# Antibody Fv variants against a bacterial DUF2513 protein

The target was a bacterial DUF2513 domain-containing protein, possibly a single domain of it. Its site comprised a loop, the flanking strands and neighbouring helices.

Target sequence: MKLNPDCIRDILITVESMEYNTAYTLTKLCTQLPSYSEEELNYHCLQLIDAGLLNAKAINVMGQISPQLWRIFDLTYPGHQFLADVRSDTTWNKTKKIAKNVGSESLHALKDIAVGVVTAAIQNQFGSH

Starting Fv: VH: QVQLQESGAELVRPGASVKLSCKASGYTFTSYAMNWVKQRPGQGLEWIGNIFPRDGGTNYNQKFKDKATLTVDKSSNTAYIQLSSPTSEDSAVYYCTRWSVGPPYWGQGTTLTVSA VL: DIQLTQSPALMSASPGEKVTMTCSASSSVDYIYWYQQKPRSSPKPWIYLTSDLVSGVPARFSGSGSGTSYSLTISSMEAEDAATYYCQQPQKSPSTFGGGTKLELK

Computed backbone of the complex, before any changes:
């Protein structure tokens, strides 16, 4: 499945909004993000787990090739950092535009580009005396 | 809502091949394996096998691999089990069931009676 | 194949009594399902993923366990809880079911 960057950010925003000491099921996540299919949400959660951005567990269900998300517990520390960089629509739209222009919308590339966009914005604040 | 609607009760003679159906609705049929389970009267539950509708891949319980053939029709969201050369041992209720990380869903069951 | 052994095979309980039945697996699994079945009825999904209640299941039911040892508990027996309960491991091929625990009202 092709990575959908907006699905990634929407999942991270949704998980950040969870009450402390709670967990979401895949069904609950689908209810919170009805514009994405269950399959699309599952896929992107697996990518987020593999990338170390999501503290969650996936389990194998017999007869399926890919595991399914069981429970989401929280964002990881890197997950919080990535979300902080891309929460703003301004920063996010710049990040996606740059990723598209360089021909890489991988999660690794989105993370690196987002850091660069935030760094440049900070530097512009210092230069605008 | 997820729903699994099974075909009606069947009465067959020994040796007459029979095919039971399970029509799925309320979810993406190609995203989940369809499982089949047998229950003889007054007995426990036995897993027969499953089929993954996207590619038609099957897994069978060794006990049933020469008895049961699982197929799907993706255009009608329907799974099938065909039982070859039925005997009285095959008289049972047959369930289709879908498993996931959420609640499992079961059809209502199809009663098969194999009678001389 | 992973064998599931349910204990006891038969038990009875009075209204209000706490009921606990067990499901032991011959090798480790990550989760199990529980089913309730009454005479002349299909099995009803009851508990999934070890501890999550299916919608409509009374809160007096709970499930717990991990690895090879799992249990279903009724905190206070009701007459309608008399049934046969089956556990299932749906994770590894071939999927297997326990032999059942028949719970009778005393």
């Amino acid at each position: 499945m092709k990575l959908n960057p907006d699905c990634i950010r929407d999942i991270l925003i949704t998980v950040e909004s969870m009450e402390y000491n709670t967990a979401y099921t895949l069904t609950k996540l689908c209810t919170q993000l009805p514009s994405y299919s269950e399959e699309e949400l599952n896929y992107h959660c697996l990518q987020l787990i593999d990338a170390g951005l999501l503290n969650a567990k996936a389990i194998n269900v017999m007869g399926q090739i890919s595991p399914q998300l069981w429970r989401i517990f929280d964002l990881t520390y890197p997950g919080h950092q990535f979300l902080a960089d891309v929460r703003s629509d301004t920063t996010w739209n710049k990040t996606k535009k740059i990723a598209k222009n360089v021909g890489s919308e991988s999660l690794h590339a989105l993370k690196d580009i987002a850091v660069g966009v935030v760094t440049a914005a900070i530097q512009n604040q210092f230069g605008s005396h | 809502q997820v729903q699994l609607q099974e075909s009606g009760a069947e009465l067959v003679r020994p040796g007459a091949s029979v095919k039971l159906s399970c029509k799925a609705s309320g979810y993406t049929f190609t995203s989940y394996a369809m499982n089949w389970v047998k229950q003889r009267p007054g007995q426990g539950l036995e897993w027969i096998g499953n089929i993954f509708p996207r590619d038609g891949g099957t897994n069978y319980n060794q006990k049933f691999k020469d008895k049961a053939t699982l197929t799907v029709d993706k255009s009608s969201n329907t799974a099938y089990i065909q039982l070859s050369s039925p005997t009285s041992e095959d008289s049972a209720v047959y369930y289709c069931t879908r498993w996931s990380v959420g609640p499992p869903y079961w059809g209502q069951g199809t009663t098969l009676t194999v009678s001389a | 194949d992973i064998q599931l052994t349910q204990s006891p095979a038969l038990m009875s309980a009075s209204p209000g009594e706490k009921v606990t039945m067990t499901c032991s697996a011959s090798s480790s699994v990550d989760y199990i399902y529980w089913y309730q079945q009454k005479p002349r009825s299909s099995p009803k999904p009851w508990i999934y993923l070890t501890s999550d209640l299916v919608s409509g299941v009374p809160a007096r039911f709970s499930g717990s366990g991990s690895g090879t040892s799992y249990s279903l508990t009724i905190s206070s027996m009701e007459a309608e809880d008399a049934a046969t309960y089956y556990c299932q491991q749906p994770q590894k091929s071939p999927s297997t079911f326990g032999g059942g625990t028949k719970l009778e009202l005393k």

All structures and binding effects were computed and would need confirming by experiment. Antibody residues are marked HC (heavy chain) or LC (light chain) and numbered sequentially along each chain; unmarked residues belong to the target.

## HC Y32H

With HC Y32H applied, predicted binding stayed flat. In CDR-H1, the tyrosine had hydrogen-bonded to Glu38 and rested against Gln68, whereas the smaller histidine only grazed Gln64 and Gln68. The tyrosine's contacts therefore seemed dispensable. The starting Fv remained the parent sequence.

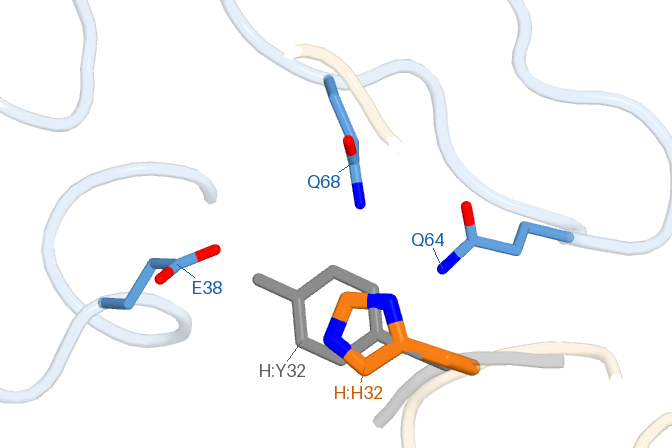
HC Y32H, with the old side chain in gray, the new one in orange, and target Glu38, Gln64 and Gln68 in blue. In every panel, a dashed line is a polar contact in that particular model; only those that persist from model to model count as bonds in the text.

## HC D55S

Compared with the parent sequence, HC D55S produced looser predicted binding. This CDR-H2 aspartate had made no lasting contact with the target, and the serine variant could not be placed reliably, so contacts did not explain the loss. The aspartate was retained.

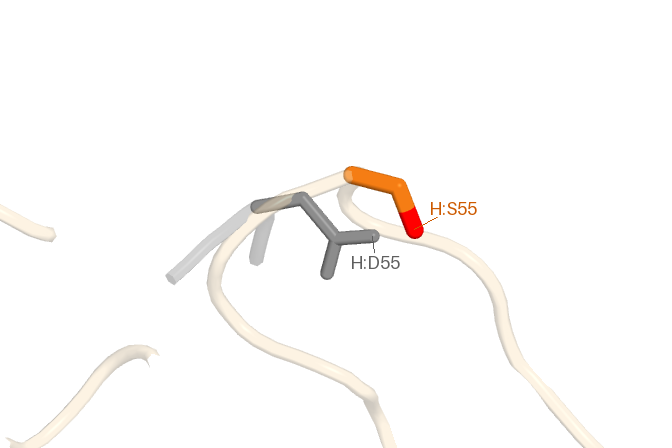
HC D55S, with no target residue near enough to be drawn.

## HC S31V/Y32F/S100G

Modelled engagement of the target by the HC S31V/Y32F/S100G variant waned. In CDR-H1, HC Ser31 had hydrogen-bonded to Glu39 and, through its backbone, to Gln64, while HC Tyr32 had bonded to Glu38. HC Ser100 in CDR-H3 had only brushed Val61 and Gln68.

No dependable complex emerged. Removing hydroxyls beside the glutamates or loosening CDR-H3 with glycine could have been responsible, but the effects were inseparable. The variant was dropped.

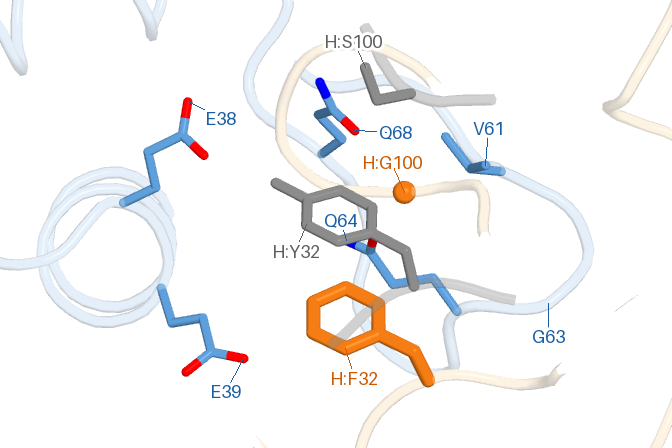
HC Y32F/S100G with target Glu38, Glu39, Val61, Gly63, Gln64 and Gln68.

## HC A33G/V101S

HC A33G/V101S pushed predicted binding upward. In CDR-H1, HC Ala33 had leaned on Gly63, and the new glycine formed a backbone-to-backbone hydrogen bond there, perhaps because losing the methyl allowed a closer approach. In CDR-H3, HC Val101 had packed against Ile59, Gln68 and Leu69; serine kept the Gln68 packing and hydrogen-bonded to the Leu69 backbone.

Elsewhere, packing on Glu39 and Ile65 appeared, while HC Arg54 lost its salt bridge to Glu39. Neither change could be credited alone, and both entered the parent sequence.

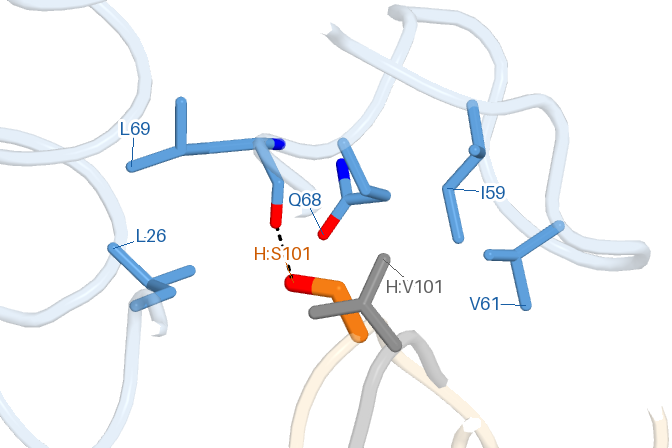
HC V101S with target Leu26, Ile59, Val61, Gln68 and Leu69.

## LC Q91F

Relative to the parent sequence, the Fv carrying LC Q91F showed essentially no change in predicted affinity. The CDR-L3 glutamine had lain against Asn60, but phenylalanine only skimmed Met62. New HC contacts with Ile59, Gln64 and Gln68 may have offset losses that included the HC Arg98 salt bridge to Glu38. The change was not kept.

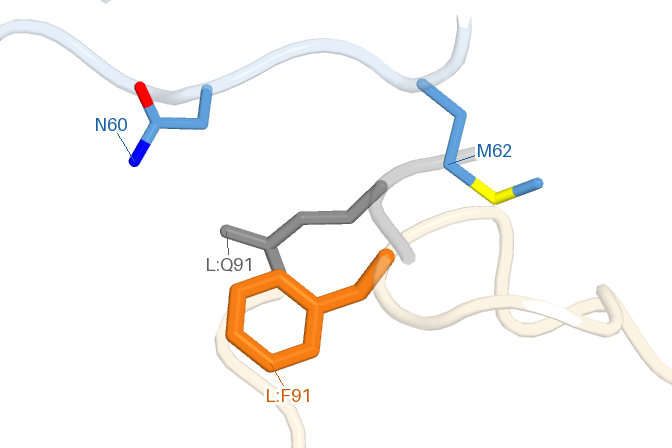
LC Q91F with target Asn60 and Met62.

## LC D52E

When LC D52E was applied, predicted binding went up. The CDR-L2 aspartate had formed a salt bridge with Arg71, on a target strand. Glutamate preserved it and also packed against Thr25, suggesting that the extra methylene added useful contact without disturbing the charge pairing. This variant became the parent sequence.

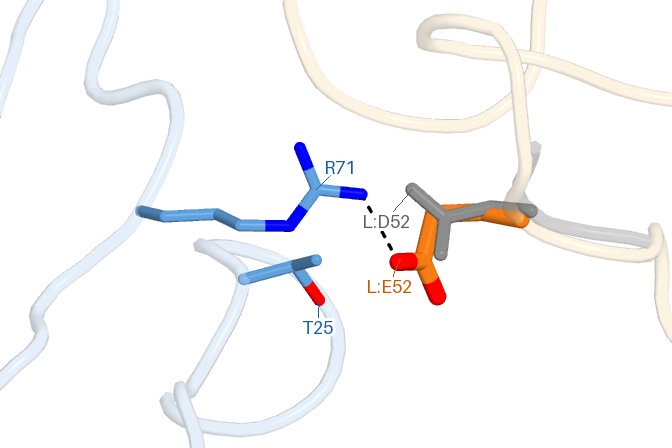
LC D52E with target Thr25 and Arg71.

## LC Y31Q/S95A

LC Y31Q/S95A produced computed binding about equivalent to that of the parent sequence. In CDR-L1, glutamine retained the tyrosine's packing on Ile59 but not its hydrogen bond to the Asn60 backbone. In CDR-L3, alanine sat against Met62 as serine had, so that contact apparently needed no hydroxyl. LC Leu49 gained contact with Thr25, while LC Gln91 and LC Ser93 lost their packing on the target loop. Neither change was carried forward.

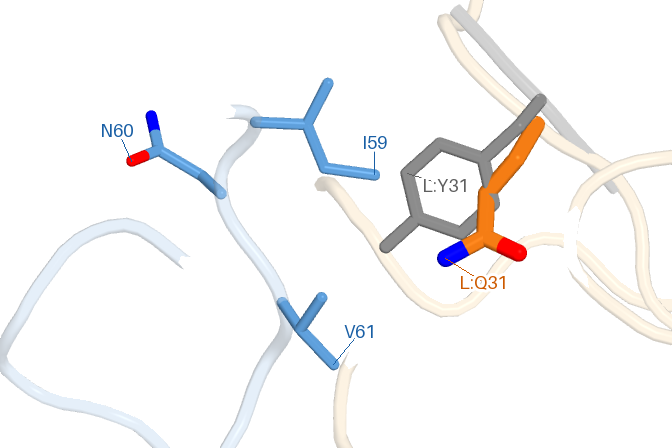
LC Y31Q with target Ile59, Asn60 and Val61.

## HC Y32T/S101G

Predicted engagement by the HC Y32T/S101G variant persisted largely unchanged. Threonine exchanged the tyrosine's Glu38 hydrogen bond for bonding and packing with Gln64. Glycine gave up the serine's Gln68 packing and Leu69 bond, but its backbone bonded to Gln68. LC Tyr48 also gained a hydrogen bond to Thr27. These trades appeared to balance, and the parent sequence stood.

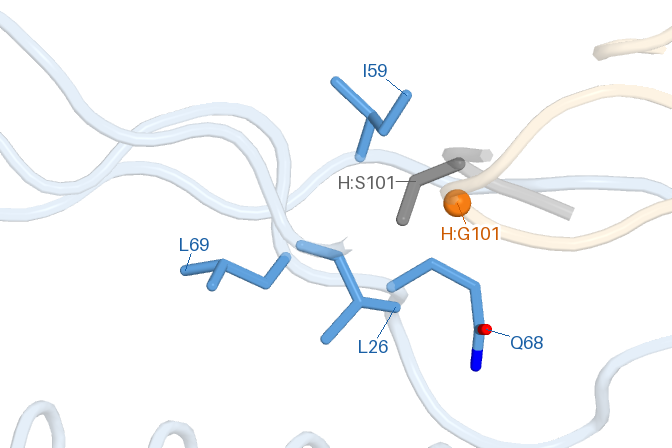
HC S101G with target Leu26, Ile59, Gln68 and Leu69.

## HC F52H/LC P90F

Together, HC F52H/LC P90F moved predicted binding upward. In CDR-H2, histidine rested on Ile65 just as phenylalanine had. In CDR-L3, LC Phe90 kept the proline's backbone hydrogen bond with Met62 and added packing against Val61 and Met62. Elsewhere, HC Tyr32 met Gln64 and HC Pro103 met Thr27, while LC Gln91 stopped packing on Asn60.

Covering the hydrophobic part of the target loop with an aromatic ring was a plausible cause, although neither change was tested alone. Both were carried forward.

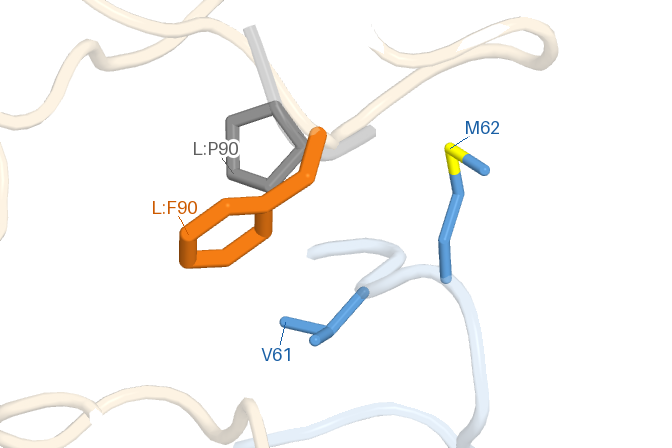
LC P90F with target Val61 and Met62.

## LC E52D/K92R/S93D

Against the parent sequence, the Fv carrying LC E52D/K92R/S93D showed no clear shift in computed affinity. LC Asp52 held the Arg71 salt bridge but lost the glutamate's packing on Thr25. LC Tyr48 gained packing and a hydrogen bond there, possibly compensating. In CDR-L3, arginine scarcely reached Met62, like the lysine before it, and aspartate lay against Met62 as serine had. The variant was set aside.

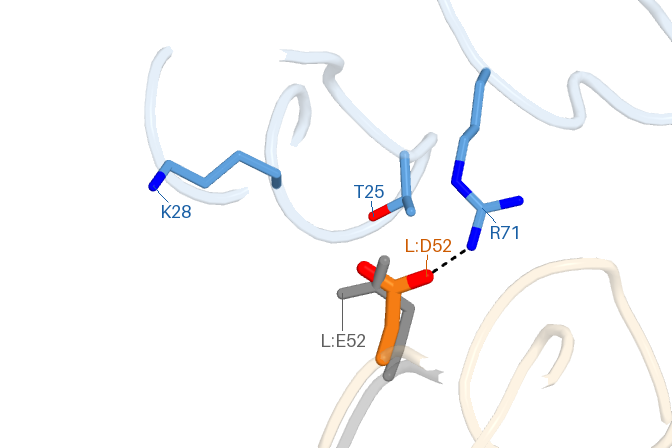
LC E52D with target Thr25, Lys28 and Arg71.

## HC S31H/HC Y32V/LC E52D

Once HC S31H/HC Y32V/LC E52D was applied, predicted binding rose. HC His31 kept the serine's packing on Glu39 and added a hydrogen bond, a natural pairing of imidazole and carboxylate. HC Val32 stayed against Gln64 but gave up the tyrosine's contacts with Glu38 and Glu39. This time LC Asp52 retained the Thr25 packing and bridged to Lys28 as well as Arg71. LC Tyr48 again engaged Thr25, while LC Phe90 lost its packing on Met62.

LC E52D had brought no net gain in the preceding combination, so any benefit from it probably depended on context. All three changes entered the parent sequence.

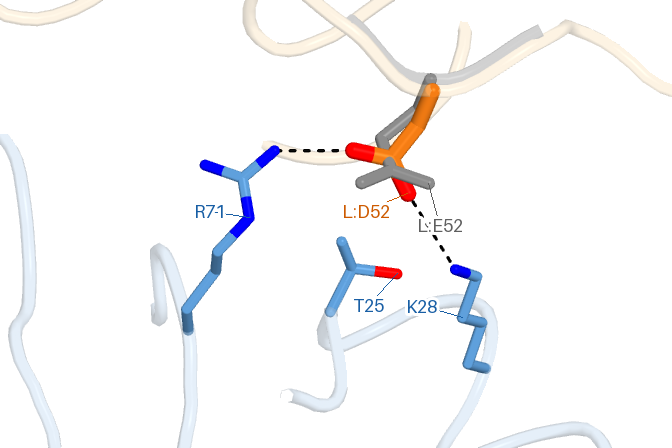
LC E52D beside target Thr25, Lys28 and Arg71.

## HC G102K/LC Y48F

HC G102K/LC Y48F gave looser modelled binding than the parent sequence. In CDR-H3, glycine had hardly touched Thr27, whereas lysine packed against Leu26, Thr27 and Glu38 and formed a salt bridge with Glu38. In the LC framework, phenylalanine kept the tyrosine's Thr27 contact but lost its hydrogen bond and packing with Thr25.

The LC Asp52 bridge to Lys28 also vanished, as did packing by HC Ser101 and HC Pro103. The missing hydroxyl, crowding by lysine, or both may have outweighed the new contacts. The variant was dropped.

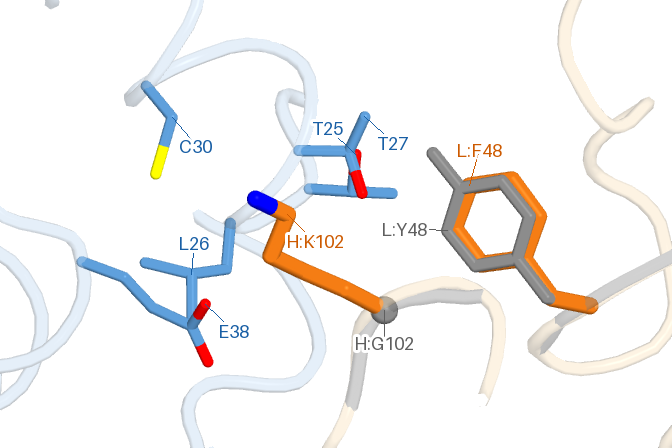
HC G102K/LC Y48F with target Thr25, Leu26, Thr27, Cys30 and Glu38.

## LC L49E/P94F

Predicted engagement by the LC L49E/P94F variant waned sharply. LC Leu49 in CDR-L2 had nestled against Thr25 and Trp70, with its backbone bonded to Arg71, while LC Pro94 in CDR-L3 had only grazed Met62. The variant had no trustworthy placement. A charge against tryptophan could have been costly, as could reshaping CDR-L3 by replacing its proline. Neither change was kept.

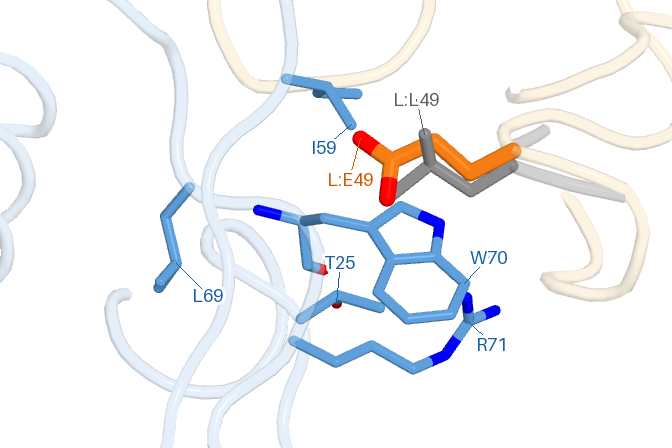
LC L49E laid onto the parent's pose, with target Thr25, Ile59, Leu69, Trp70 and Arg71.

## HC S100N/HC P103Y/LC S95N

HC S100N/HC P103Y/LC S95N drove predicted binding far downward. In CDR-H3, HC Ser100 had lightly touched Glu38, Val61, Gln64 and Gln68, and HC Pro103 had rested on Thr27. LC Ser95 had packed against Met62. The new complex was too uncertain to interpret. Every replacement was larger, so crowding was possible, but no single change could be blamed. The parent sequence was retained.

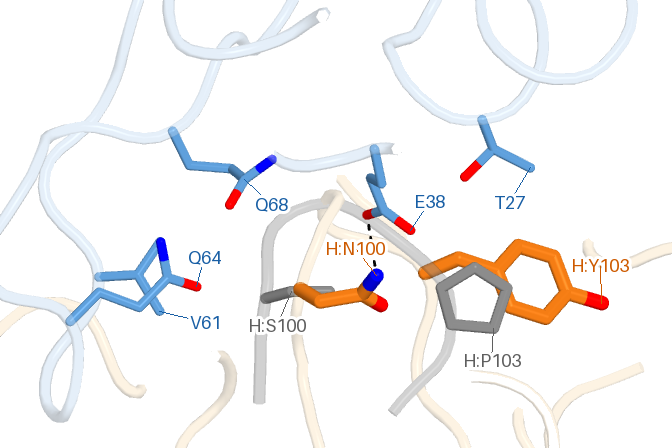
HC S100N/P103Y with target Thr27, Glu38, Val61, Gln64 and Gln68.

## LC F90W

In comparison to the parent sequence, the Fv carrying LC F90W showed a loss of predicted affinity. Tryptophan reproduced the phenylalanine's packing on Val61 and backbone hydrogen bond with Met62, so the contacts left the result unexplained. The larger ring may have fitted less comfortably between CDR-L3 and the target loop. Phenylalanine stayed.

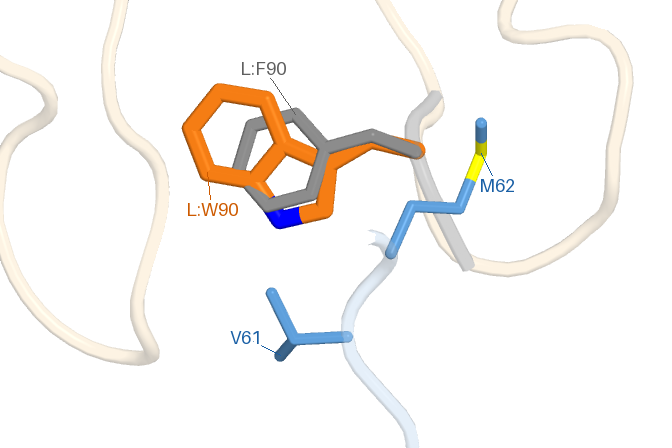
LC F90W with target Val61 and Met62.

## The resulting design

The best design carried HC S31H/Y32V/A33G/F52H/V101S and LC P90F, with LC position 52 back at its original aspartate. It was predicted to bind far better than the starting Fv, and its interface was modelled with confidence.

Final Fv: VH: QVQLQESGAELVRPGASVKLSCKASGYTFTHVGMNWVKQRPGQGLEWIGNIHPRDGGTNYNQKFKDKATLTVDKSSNTAYIQLSSPTSEDSAVYYCTRWSSGPPYWGQGTTLTVSA VL: DIQLTQSPALMSASPGEKVTMTCSASSSVDYIYWYQQKPRSSPKPWIYLTSDLVSGVPARFSGSGSGTSYSLTISSMEAEDAATYYCQQFQKSPSTFGGGTKLELK

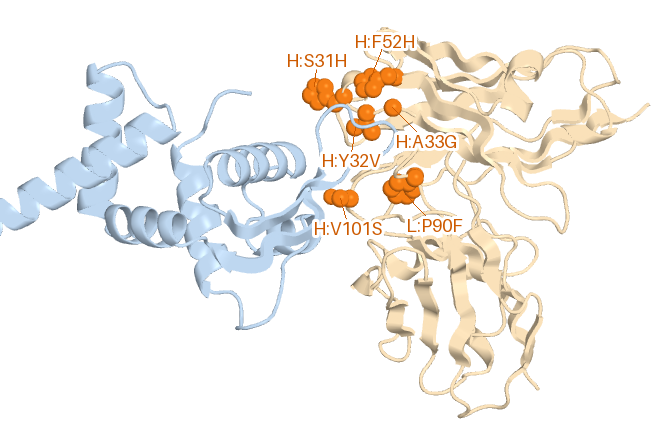
The final complex, with the target in pale blue, the Fv in pale orange and side chains that differ from the start as orange spheres.

## What the predictions favored

The predictions favored enclosing the target loop. HC Trp47, HC Trp99, LC Ser93 and LC Ser95 surrounded Met62, while rings at HC 52 and LC 31 covered Ile65 and Ile59. Against Val61, phenylalanine at LC 90 was preferred to tryptophan.

Small side chains suited the target's exposed backbone, with HC Gly33 bonding to Gly63 and HC Ser101 to Leu69, and HC His31 offered Glu39 a hydrogen-bond partner. Each arrived alongside other changes, leaving its own share uncertain. HC 32 did not appear to need an aromatic ring.

Around CDR-L2, the models favored an acid at LC 52 facing Arg71 and Lys28, hydrophobic LC Leu49 against Trp70, and LC Tyr48 bonding to Thr25.

They disfavored serine in place of HC Asp55, despite the aspartate's lack of steady contacts. They also disfavored combinations that enlarged HC 100, 102 or 103, stripped hydroxyls from LC 48 or put nonpolar residues at both HC 31 and 32, or charged LC 49 while replacing LC Pro94.